# Side-chain swaps in an antibody Fv modelled against a PqqD family protein

The target was a PqqD family protein from *Enterocloster aldenensis*, possibly a single domain of it.

Target (residues named without a prefix): MCDILEKERAEGKAEGKAEGMAEGIAAFILDNLEEHKTEEQILAKLVKRFSLSREEAGKYLAEYVPKD

Starting Fv (heavy chain H:, light chain L:, each numbered sequentially): VH: QVQLQESGPGLVKPSETLSLTCTVSGGSGSFRHHYWGWIRQPPGKGLEWIGSIIGRRLTSYNPSLKSRVTISVDTSKNQFSLKMNSMTAADTAVYYCARGLRQPSGTPAPRRSYAFDYWGQGTLVTVSS VL: QSALTQPPSVSGAPGQRVAISCTGSSANIGAGYPVHWYQQLPRTAPKLLIYGNSKRPSGVPDRFSGSQSGTSASLVITGLQPEDEADYFCQSYDSSLRASVFGTGTKVTVL

Predicted starting complex, target first:
Amino acid sequence: MCDILEKERAEGKAEGKAEGMAEGIAAFILDNLEEHKTEEQILAKLVKRFSLSREEAGKYLAEYVPKD
Amino acid sequence: QVQLQESGPGLVKPSETLSLTCTVSGGSGSFRHHYWGWIRQPPGKGLEWIGSIIGRRLTSYNPSLKSRVTISVDTSKNQFSLKMNSMTAADTAVYYCARGLRQPSGTPAPRRSYAFDYWGQGTLVTVSS
Amino acid sequence: QSALTQPPSVSGAPGQRVAISCTGSSANIGAGYPVHWYQQLPRTAPKLLIYGNSKRPSGVPDRFSGSQSGTSASLVITGLQPEDEADYFCQSYDSSLRASVFGTGTKVTVL
Repeated sequence: MCDILEKERAEGKAEGKAEGMAEGIAAFILDNLEEHKTEEQILAKLVKRFSLSREEAGKYLAEYVPKD
Repeated sequence: QVQLQESGPGLVKPSETLSLTCTVSGGSGSFRHHYWGWIRQPPGKGLEWIGSIIGRRLTSYNPSLKSRVTISVDTSKNQFSLKMNSMTAADTAVYYCARGLRQPSGTPAPRRSYAFDYWGQGTLVTVSS
Repeated sequence: QSALTQPPSVSGAPGQRVAISCTGSSANIGAGYPVHWYQQLPRTAPKLLIYGNSKRPSGVPDRFSGSQSGTSASLVITGLQPEDEADYFCQSYDSSLRASVFGTGTKVTVL
């Protein structure tokens, strides 16, 4: 009982943190796009600010940058 | 001006799935750059946020509804949709779609409390046994 | 039990001032989440009236104003007009509920 409840609470906290990270990354990308930063500038900031790999940063960025 | 219009059935049987679509017209800018939300209002009662989406896949849901709600986007049609499983009489309400007003990073307030600046006219969904 | 509580009704004569409170907590308004206000005329969709505590969207008259202090917010209508008779809802985010929340609503009656 107690071990199950504690595991469920830990999973809920991890879910909330992941949701907050994704929202923070989205807001960061959109803010930089409004400031007319280039995709390369945004990628570099994502890698540094959020400790992402370049591949991970690219996947996030692709959600908000329309293709030509 | 941005216009939103809900479409879908007005009557749903208990235990079935509600499926609504919101069509967005008259807007400028990228569909992916705006928050898109669903809000409901039981007759004679207040407003309840169901959930929102930005981009193609970044969703947030009211935790009280999360287990039975899915919000999705079709950017090619400027549409976003709501699916809600296991409907009951308590889910009878007017369902609104709305656009969320995005705030720049320079705003002192946290971004999670965004306003809804354009609303559809609403569609009454009745769950009847 | 609502995260944001409003008086059920307020009233005023044409030309007068009315104020609508939105009482929250440290989990929402007191945590710094902005407050937004909506006007809902009978049998219509809500309309954004105030956002970011005090900002007015284009087309909203300056007789509508909003403010926030501590865990509460206020909407003030000056120069009350008959068309202001409606329901008014505040909105914010609640970190304990992890949800956007609307206030309980206030009916404004113009006498």

However plausible, the structures and binding effects described here were computed and never measured.

## 1. Swaps at H:33 and H:55

Following the swaps of H:histidine 33 to serine and H:glycine 55 to leucine, predicted binding was reduced. These positions lie in CDR-H1 and CDR-H2, respectively. Neither the starting design nor the variant could be placed reliably on the target, so no contact explained the decline. The starting design remained the baseline.

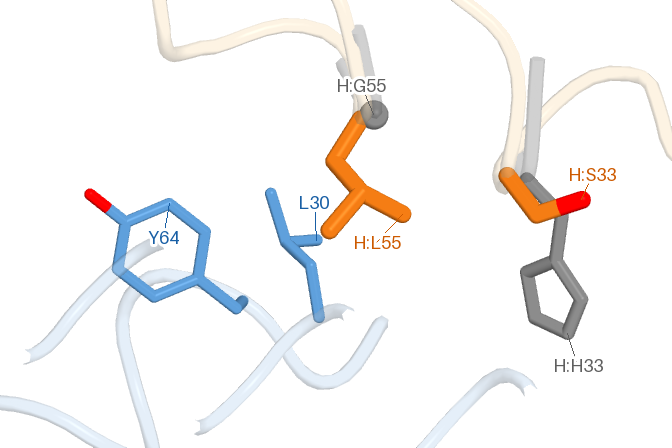
H:His33 to serine and H:Gly55 to leucine near Leu30 and Tyr64, with the old binder laid onto the new pose, old side chains in gray, new ones in orange and target residues in blue. Dashes in these pictures mark polar contacts in a single prediction; the text counts only contacts that most of the models share.

## 2. Swaps at H:33 and H:55

With H:histidine 33 to asparagine and H:glycine 55 to tyrosine present, the binder's modelled hold loosened. A polar amide and an aromatic ring again left the binding geometry uncertain, with no contacts to interpret. Both swaps were dropped.

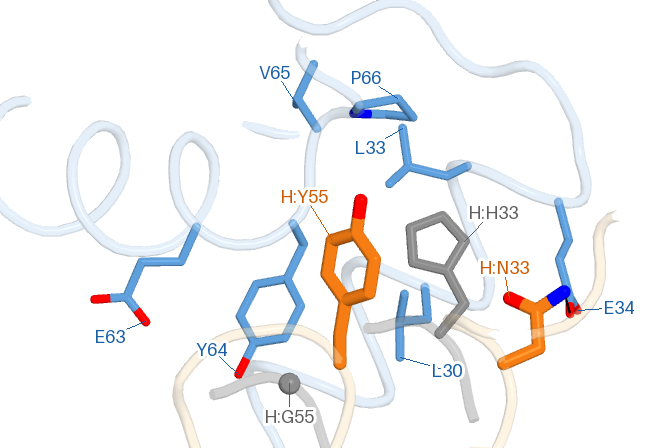
H:His33 to asparagine and H:Gly55 to tyrosine, shown with Leu30, Leu33, Glu63 and Tyr64.

## 3. Swaps at H:33 and H:54

For the variant with H:histidine 33 to arginine and H:isoleucine 54 to leucine, the predicted strength of binding grew. A well-defined pose emerged, in which H:Arg33 lay against Leu30 and hydrogen-bonded to the backbone of Tyr64. H:Leu54, in CDR-H2, rested on Leu30 and Tyr64.

Arginine combines a long nonpolar stem with a hydrogen-bonding tip, which plausibly suited a leucine lying near an accessible backbone. The contributions of the two swaps could not be separated, and both entered the baseline.

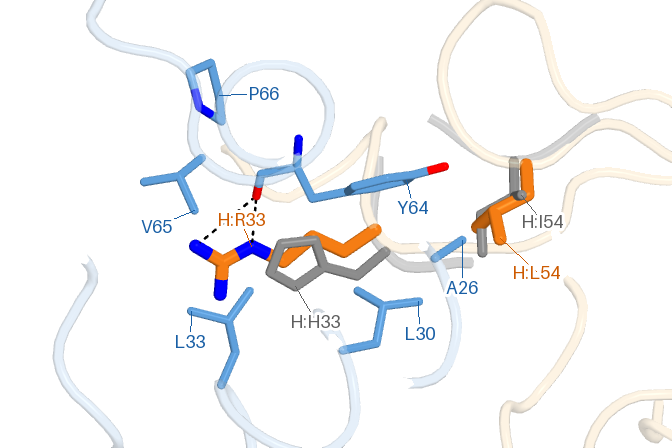
H:His33 to arginine and H:Ile54 to leucine, shown with Ala26, Leu30, Leu33 and Tyr64.

## 4. Swaps at H:55 and H:58

Carrying H:glycine 55 to histidine and H:leucine 58 to tyrosine, the binder was predicted to engage the target far less readily. In the baseline's CDR-H2, H:Gly55 grazed Glu63 and Tyr64, while H:Leu58 sat against Ala22 and Glu23. The variant had no dependable pose. Rings may have been too bulky so near the target's helices, and neither swap was kept.

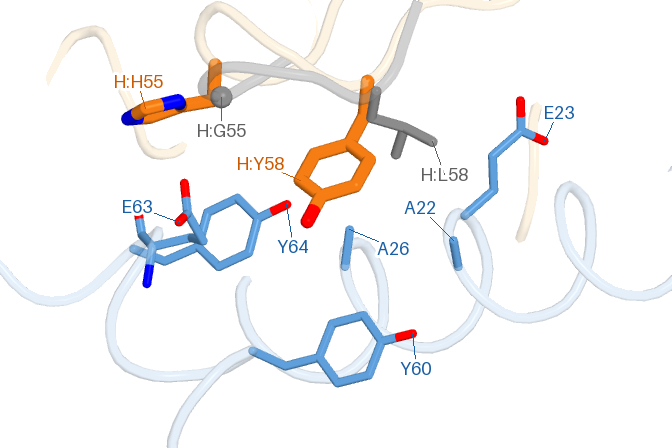
H:Leu58 to tyrosine and H:Gly55 to histidine, shown with Ala22, Glu23, Glu63 and Tyr64.

## 5. Swaps at H:33 and H:54

For H:arginine 33 to phenylalanine with H:leucine 54 to isoleucine, binding was expected to be weaker than the baseline's. The pose became uncertain once more. Phenylalanine could in principle cover Leu30, but its ring cannot reproduce the arginine's hydrogen bond to the Tyr64 backbone. That was a possible cause, although H:Leu54, which had touched both residues, was replaced too. The baseline stood.

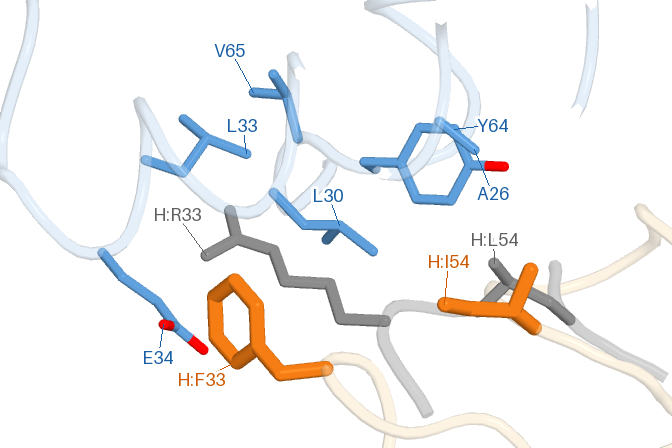
H:Arg33 to phenylalanine and H:Leu54 to isoleucine, shown with Ala26, Leu30, Leu33 and Tyr64.

## 6. Swaps at H:58 and H:102

After H:leucine 58 to valine and H:arginine 102 to tryptophan, computed binding was greatly reduced. H:Arg102, in CDR-H3, had leaned on Leu30 and formed salt bridges with Asp31 and Glu34. Tryptophan offers those carboxylates no positive charge, and valine has less reach than leucine toward Ala22 and Glu23. Either change might explain why no reliable pose remained, and both were discarded.

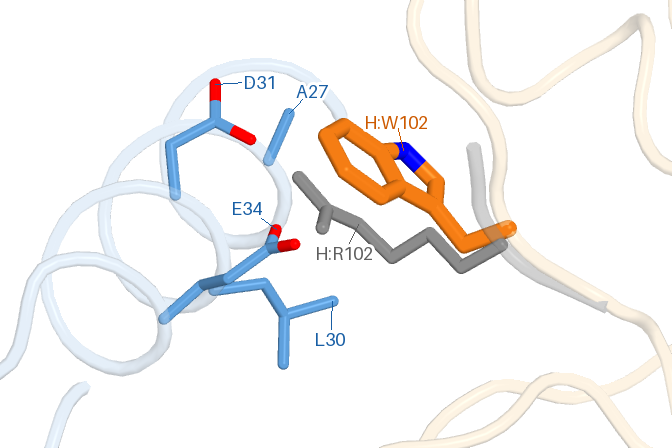
H:Arg102 to tryptophan, shown with Ala27, Leu30, Asp31 and Glu34.

## 7. Swaps at H:58 and H:105

Once H:leucine 58 to methionine and H:serine 105 to glutamate were present, the predicted hold loosened sharply. H:Ser105, in CDR-H3, had hydrogen-bonded to Asp31, so a glutamate there probably faced charge repulsion. Methionine also exchanged the branched shape of H:Leu58 for a more flexible chain. The variant could not be positioned with confidence and was set aside.

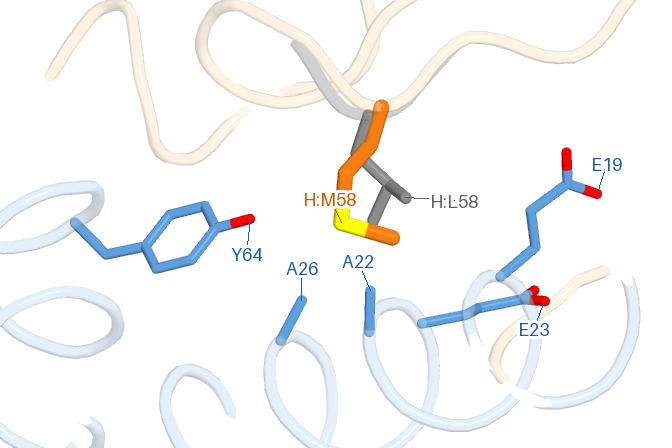
H:Leu58 to methionine near Ala22, Glu23 and Ala26, with the variant laid onto the baseline's pose.

## 8. Swaps at H:57 and H:102

For the variant with H:arginine 57 to valine and H:arginine 102 to tyrosine, modelled binding strength shrank greatly, and the pose was left unresolved. H:Arg57, in CDR-H2, had only brushed Glu63, whereas H:Arg102 had paired with Asp31 and Glu34. Two different aromatic residues at H:102 had now accompanied large losses. This suggested a need for positive charge there, though neither was tested alone. Both arginines were retained.

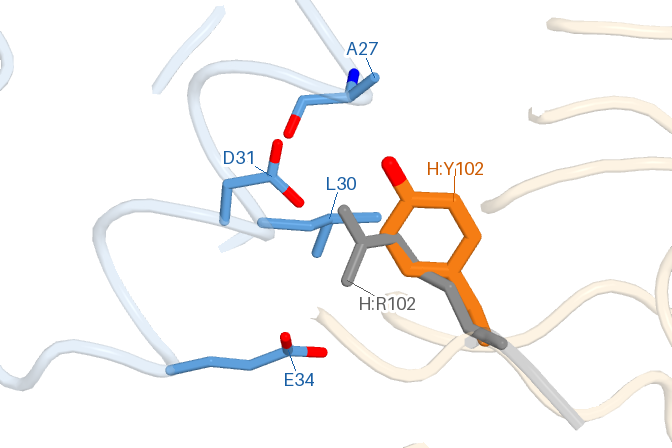
H:Arg102 to tyrosine near Leu30, Asp31 and Glu34, with the variant laid onto the baseline's pose.

## 9. Swaps at H:105 and H:111

Given H:serine 105 to arginine and H:arginine 111 to tyrosine, both in CDR-H3, the binder was predicted to bind more readily. The serine's hydrogen bond to Asp31 gave way to a glancing contact from H:Arg105. H:Arg111 had rested on Ala27, whereas H:Tyr111 lay against Glu23. Elsewhere, H:Arg33 extended its packing to Leu33.

A flat ring may have suited this stretch of helix, where glycines and alanines leave the surface open, and H:Arg105 placed positive charge near an acidic patch. The pair joined the baseline.

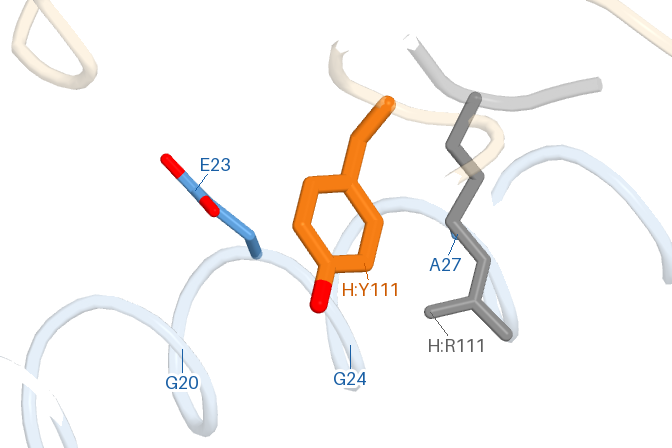
H:Arg111 to tyrosine, shown with Gly20, Glu23, Gly24 and Ala27.

## 10. Swaps at H:31, H:32 and H:54

With H:phenylalanine 31 to isoleucine, H:arginine 32 to phenylalanine and H:leucine 54 to isoleucine, binding was expected to be stronger than the baseline's. In CDR-H1, position H:31 made no lasting contact before or after. H:Arg32 had hydrogen-bonded to the backbone of Ala62 and Glu63, while H:Phe32 instead settled against Tyr64, Val65 and Pro66, a largely nonpolar surface suited to a ring.

H:Ile54 touched Glu23, Ala26, Leu30 and Tyr64 only lightly, and H:Tyr35 came to rest on Leu30. H:Arg56 lost its salt bridge and its own backbone's hydrogen bond to Glu63, but gained hydrogen bonds to the backbone of Glu63 and Val65.

All three swaps were carried forward. The return of isoleucine at H:54 suggested that the decline in variant 5 owed more to the swap at H:33.

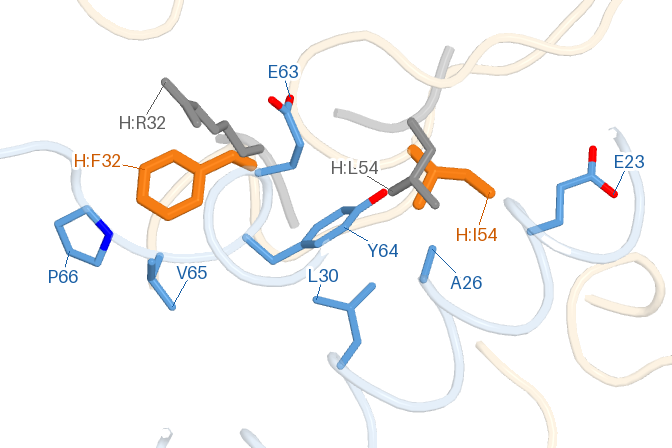
H:Arg32 to phenylalanine and H:Leu54 to isoleucine, shown with Leu30, Tyr64, Val65 and Pro66.

## 11. Swaps at H:60 and H:111

Following H:serine 60 to histidine and H:tyrosine 111 to histidine, predicted binding fell steeply. H:Ser60, in CDR-H2, had just reached Glu23, and H:Tyr111 by now covered Gly20, Glu23 and Gly24. Both histidines pressed against Glu23 and hydrogen-bonded to it, while H:Arg56 gained a hydrogen bond to the Ala62 backbone.

The added bonds did not explain the loss. Possibly the tyrosine's broad cover of the glycines was worth more than polar contacts that must compete with water. The baseline was unchanged.

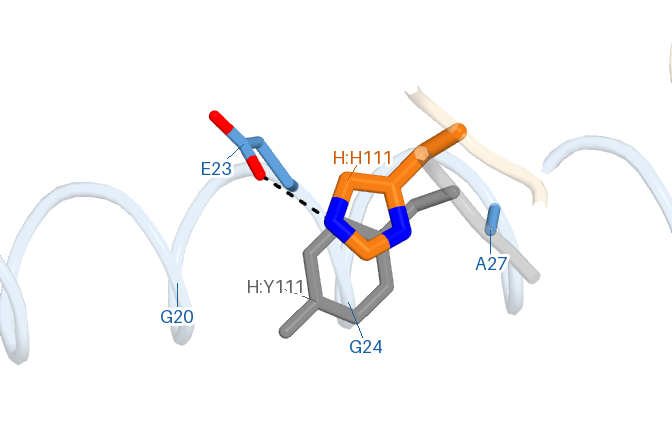
H:Tyr111 to histidine, shown with Gly20, Glu23, Gly24 and Ala27.

## 12. Swaps at H:32 and H:35

When H:phenylalanine 32 to methionine and H:tyrosine 35 to leucine were present, the computed hold slackened greatly, and no trustworthy pose remained. These CDR-H1 rings had covered the Tyr64 to Pro66 segment and Leu30, respectively. Both replacements were hydrophobic, so shape and area seemed to matter beyond nonpolar character alone. The rings were kept.

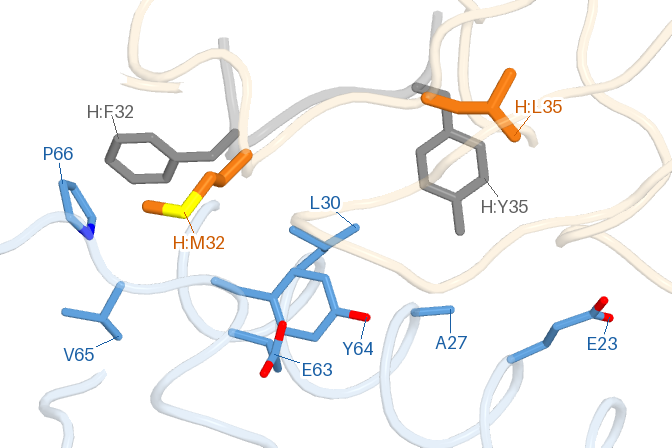
H:Phe32 to methionine and H:Tyr35 to leucine, shown with Leu30, Tyr64, Val65 and Pro66.

## 13. Swaps at H:33 and H:112

For the variant with H:arginine 33 to valine and H:arginine 112 to asparagine, predicted binding strength shrank drastically. H:Arg33 had spanned Leu30, Leu33 and the Tyr64 backbone, and H:Arg112, in CDR-H3, had lain against Glu23 and formed a salt bridge with it. Short, neutral side chains probably could not replace that reach or charge. The variant lacked a settled pose and was dropped.

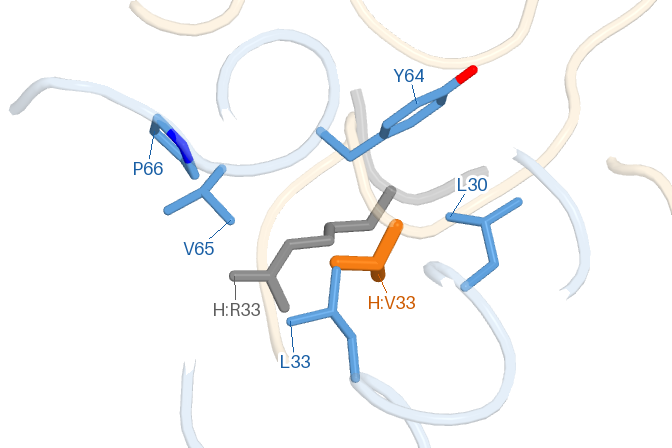
H:Arg33 to valine, shown with Leu30, Leu33 and Tyr64.

## 14. Swaps at H:35, H:57 and H:111

Bearing H:tyrosine 35 to arginine, H:arginine 57 to asparagine and H:tyrosine 111 to glutamine, the binder was expected to bind much less readily. The swaps removed the ring on Leu30, the ring over Gly20, Glu23 and Gly24, and the charge with which H:Arg57 now formed a salt bridge to Glu63. Any of these could have accounted for the loss of a clear pose. None of the swaps was adopted.

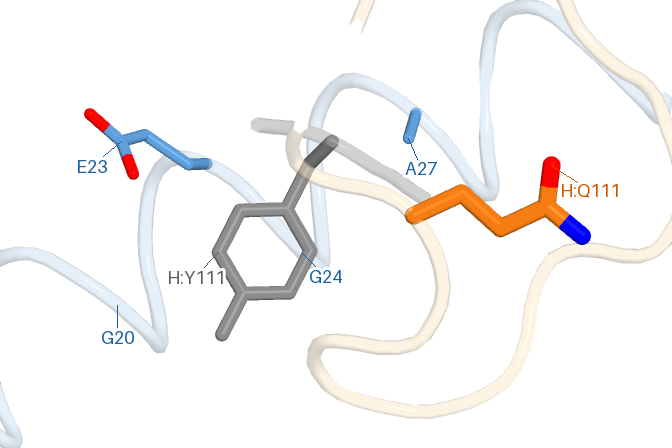
H:Tyr111 to glutamine near Gly20, Glu23 and Gly24, with the variant laid onto the baseline's pose.

## 15. Swaps at H:32, H:35 and H:58

For H:phenylalanine 32 to tryptophan, H:tyrosine 35 to leucine and H:leucine 58 to phenylalanine, modelled binding was far weaker than the baseline's, with no reliable pose. The larger rings may have fitted poorly against the Tyr64 to Pro66 segment and against Ala22 and Glu23. However, leucine at H:35 was shared with variant 12, so losing the tyrosine's contact with Leu30 could have explained both results. The baseline stood.

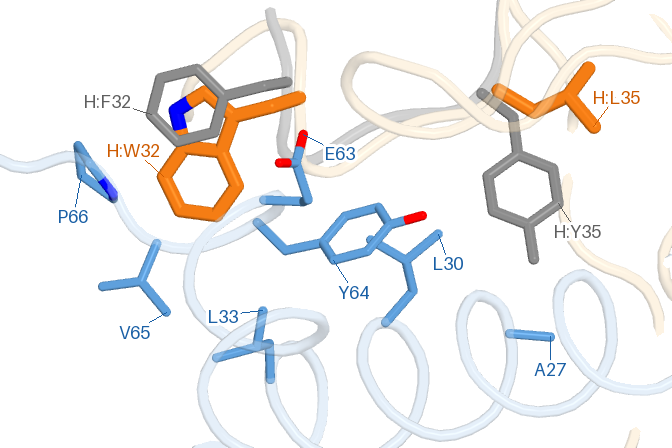
H:Phe32 to tryptophan and H:Tyr35 to leucine, shown with Leu30, Tyr64, Val65 and Pro66.

## 16. Swaps at H:109 and H:110

After H:alanine 109 to proline and H:proline 110 to asparagine, predicted binding was enhanced. Neither CDR-H3 position held a steady contact with the target in either design. Next door, H:Tyr111 gained packing against Ala27, while H:Arg105 lost a salt bridge it had been making with Glu35. Because proline restricts the backbone, shifting it by one position may have reshaped the loop and seated the tyrosine better. Both swaps entered the baseline.

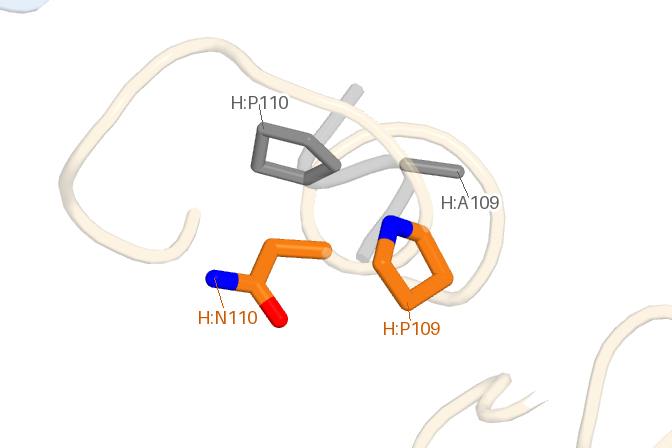
H:Ala109 to proline and H:Pro110 to asparagine, with no target residue close enough to be drawn.

## 17. Swaps at H:33 and H:56

With H:arginine 33 to phenylalanine and H:arginine 56 to alanine present, the predicted hold loosened severely, and the pose became indeterminate. H:Arg56, in CDR-H2, had hydrogen-bonded to the backbone of Glu63 and Val65 and lain against Glu63 and Lys67. Alanine removed a like charge from beside Lys67, but neither new side chain could donate hydrogen bonds. Losing those bonds, including that of H:Arg33 to Tyr64, probably outweighed any relief. Both swaps were dropped.

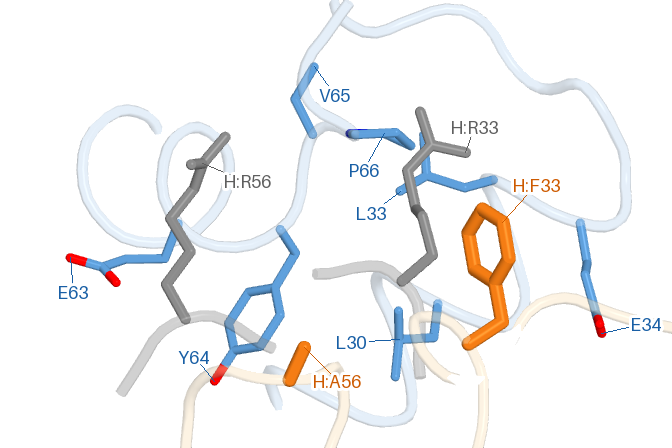
H:Arg33 to phenylalanine and H:Arg56 to alanine, shown with Leu30, Leu33, Glu63, Tyr64 and Val65.

## The resulting design

Variant 16 was the best overall. It was predicted to bind far better than the starting design, although its modelled interface carried only moderate confidence. It differed from the start by H:Ile31, H:Phe32, H:Arg33, H:Arg105, H:Pro109, H:Asn110 and H:Tyr111.

Final Fv: VH: QVQLQESGPGLVKPSETLSLTCTVSGGSGSIFRHYWGWIRQPPGKGLEWIGSIIGRRLTSYNPSLKSRVTISVDTSKNQFSLKMNSMTAADTAVYYCARGLRQPRGTPPNYRSYAFDYWGQGTLVTVSS VL: QSALTQPPSVSGAPGQRVAISCTGSSANIGAGYPVHWYQQLPRTAPKLLIYGNSKRPSGVPDRFSGSQSGTSASLVITGLQPEDEADYFCQSYDSSLRASVFGTGTKVTVL

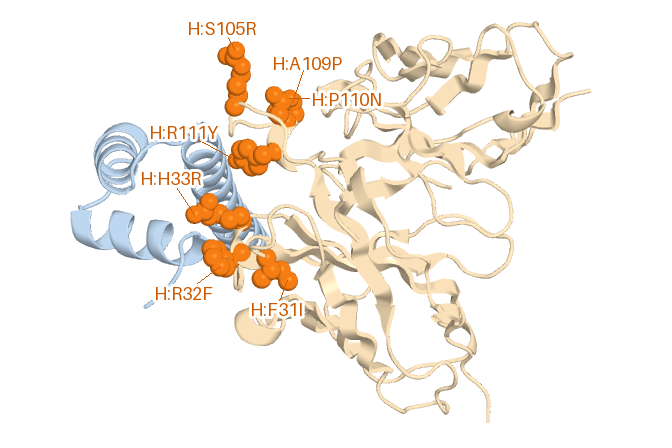
The whole final complex, with the target in pale blue, the binder in pale orange and side chains that differ from the start as orange spheres.

## What the predictions favored

The predictions favored aromatic and long side chains over the target's exposed nonpolar surfaces. H:Phe32 covered Tyr64, Val65 and Pro66, H:Tyr35 covered Leu30, and H:Tyr111 lay along Glu23, Gly24 and Ala27 while hydrogen-bonding to the Gly20 backbone. H:Arg33 combined packing on Leu30 and Leu33 with a hydrogen bond to the Tyr64 backbone. Leucine was preferred at H:58, against Ala22 and Glu23.

Around these surfaces, the models favored positive charge and hydrogen-bond donors. H:Arg102 paired with Asp31 and Glu34, H:Arg57 with Glu63, and L:Arg98 with Glu19. H:Arg56 engaged the backbone of Glu63 and Val65. The backbone of H:Arg105 and H:Gly106 hydrogen-bonded to Asp31, and proline appeared better placed at H:109 than at H:110.

The changes to avoid, by these predictions, were neutral replacements for the contacting arginines at H:33, H:56, H:57, H:102 and H:112, an acidic residue facing Asp31, rings at H:55 or H:58, and smaller or nonaromatic substitutes at H:32, H:35 and H:111. Because every variant combined several swaps, these preferences were firmer as a pattern than at any single position.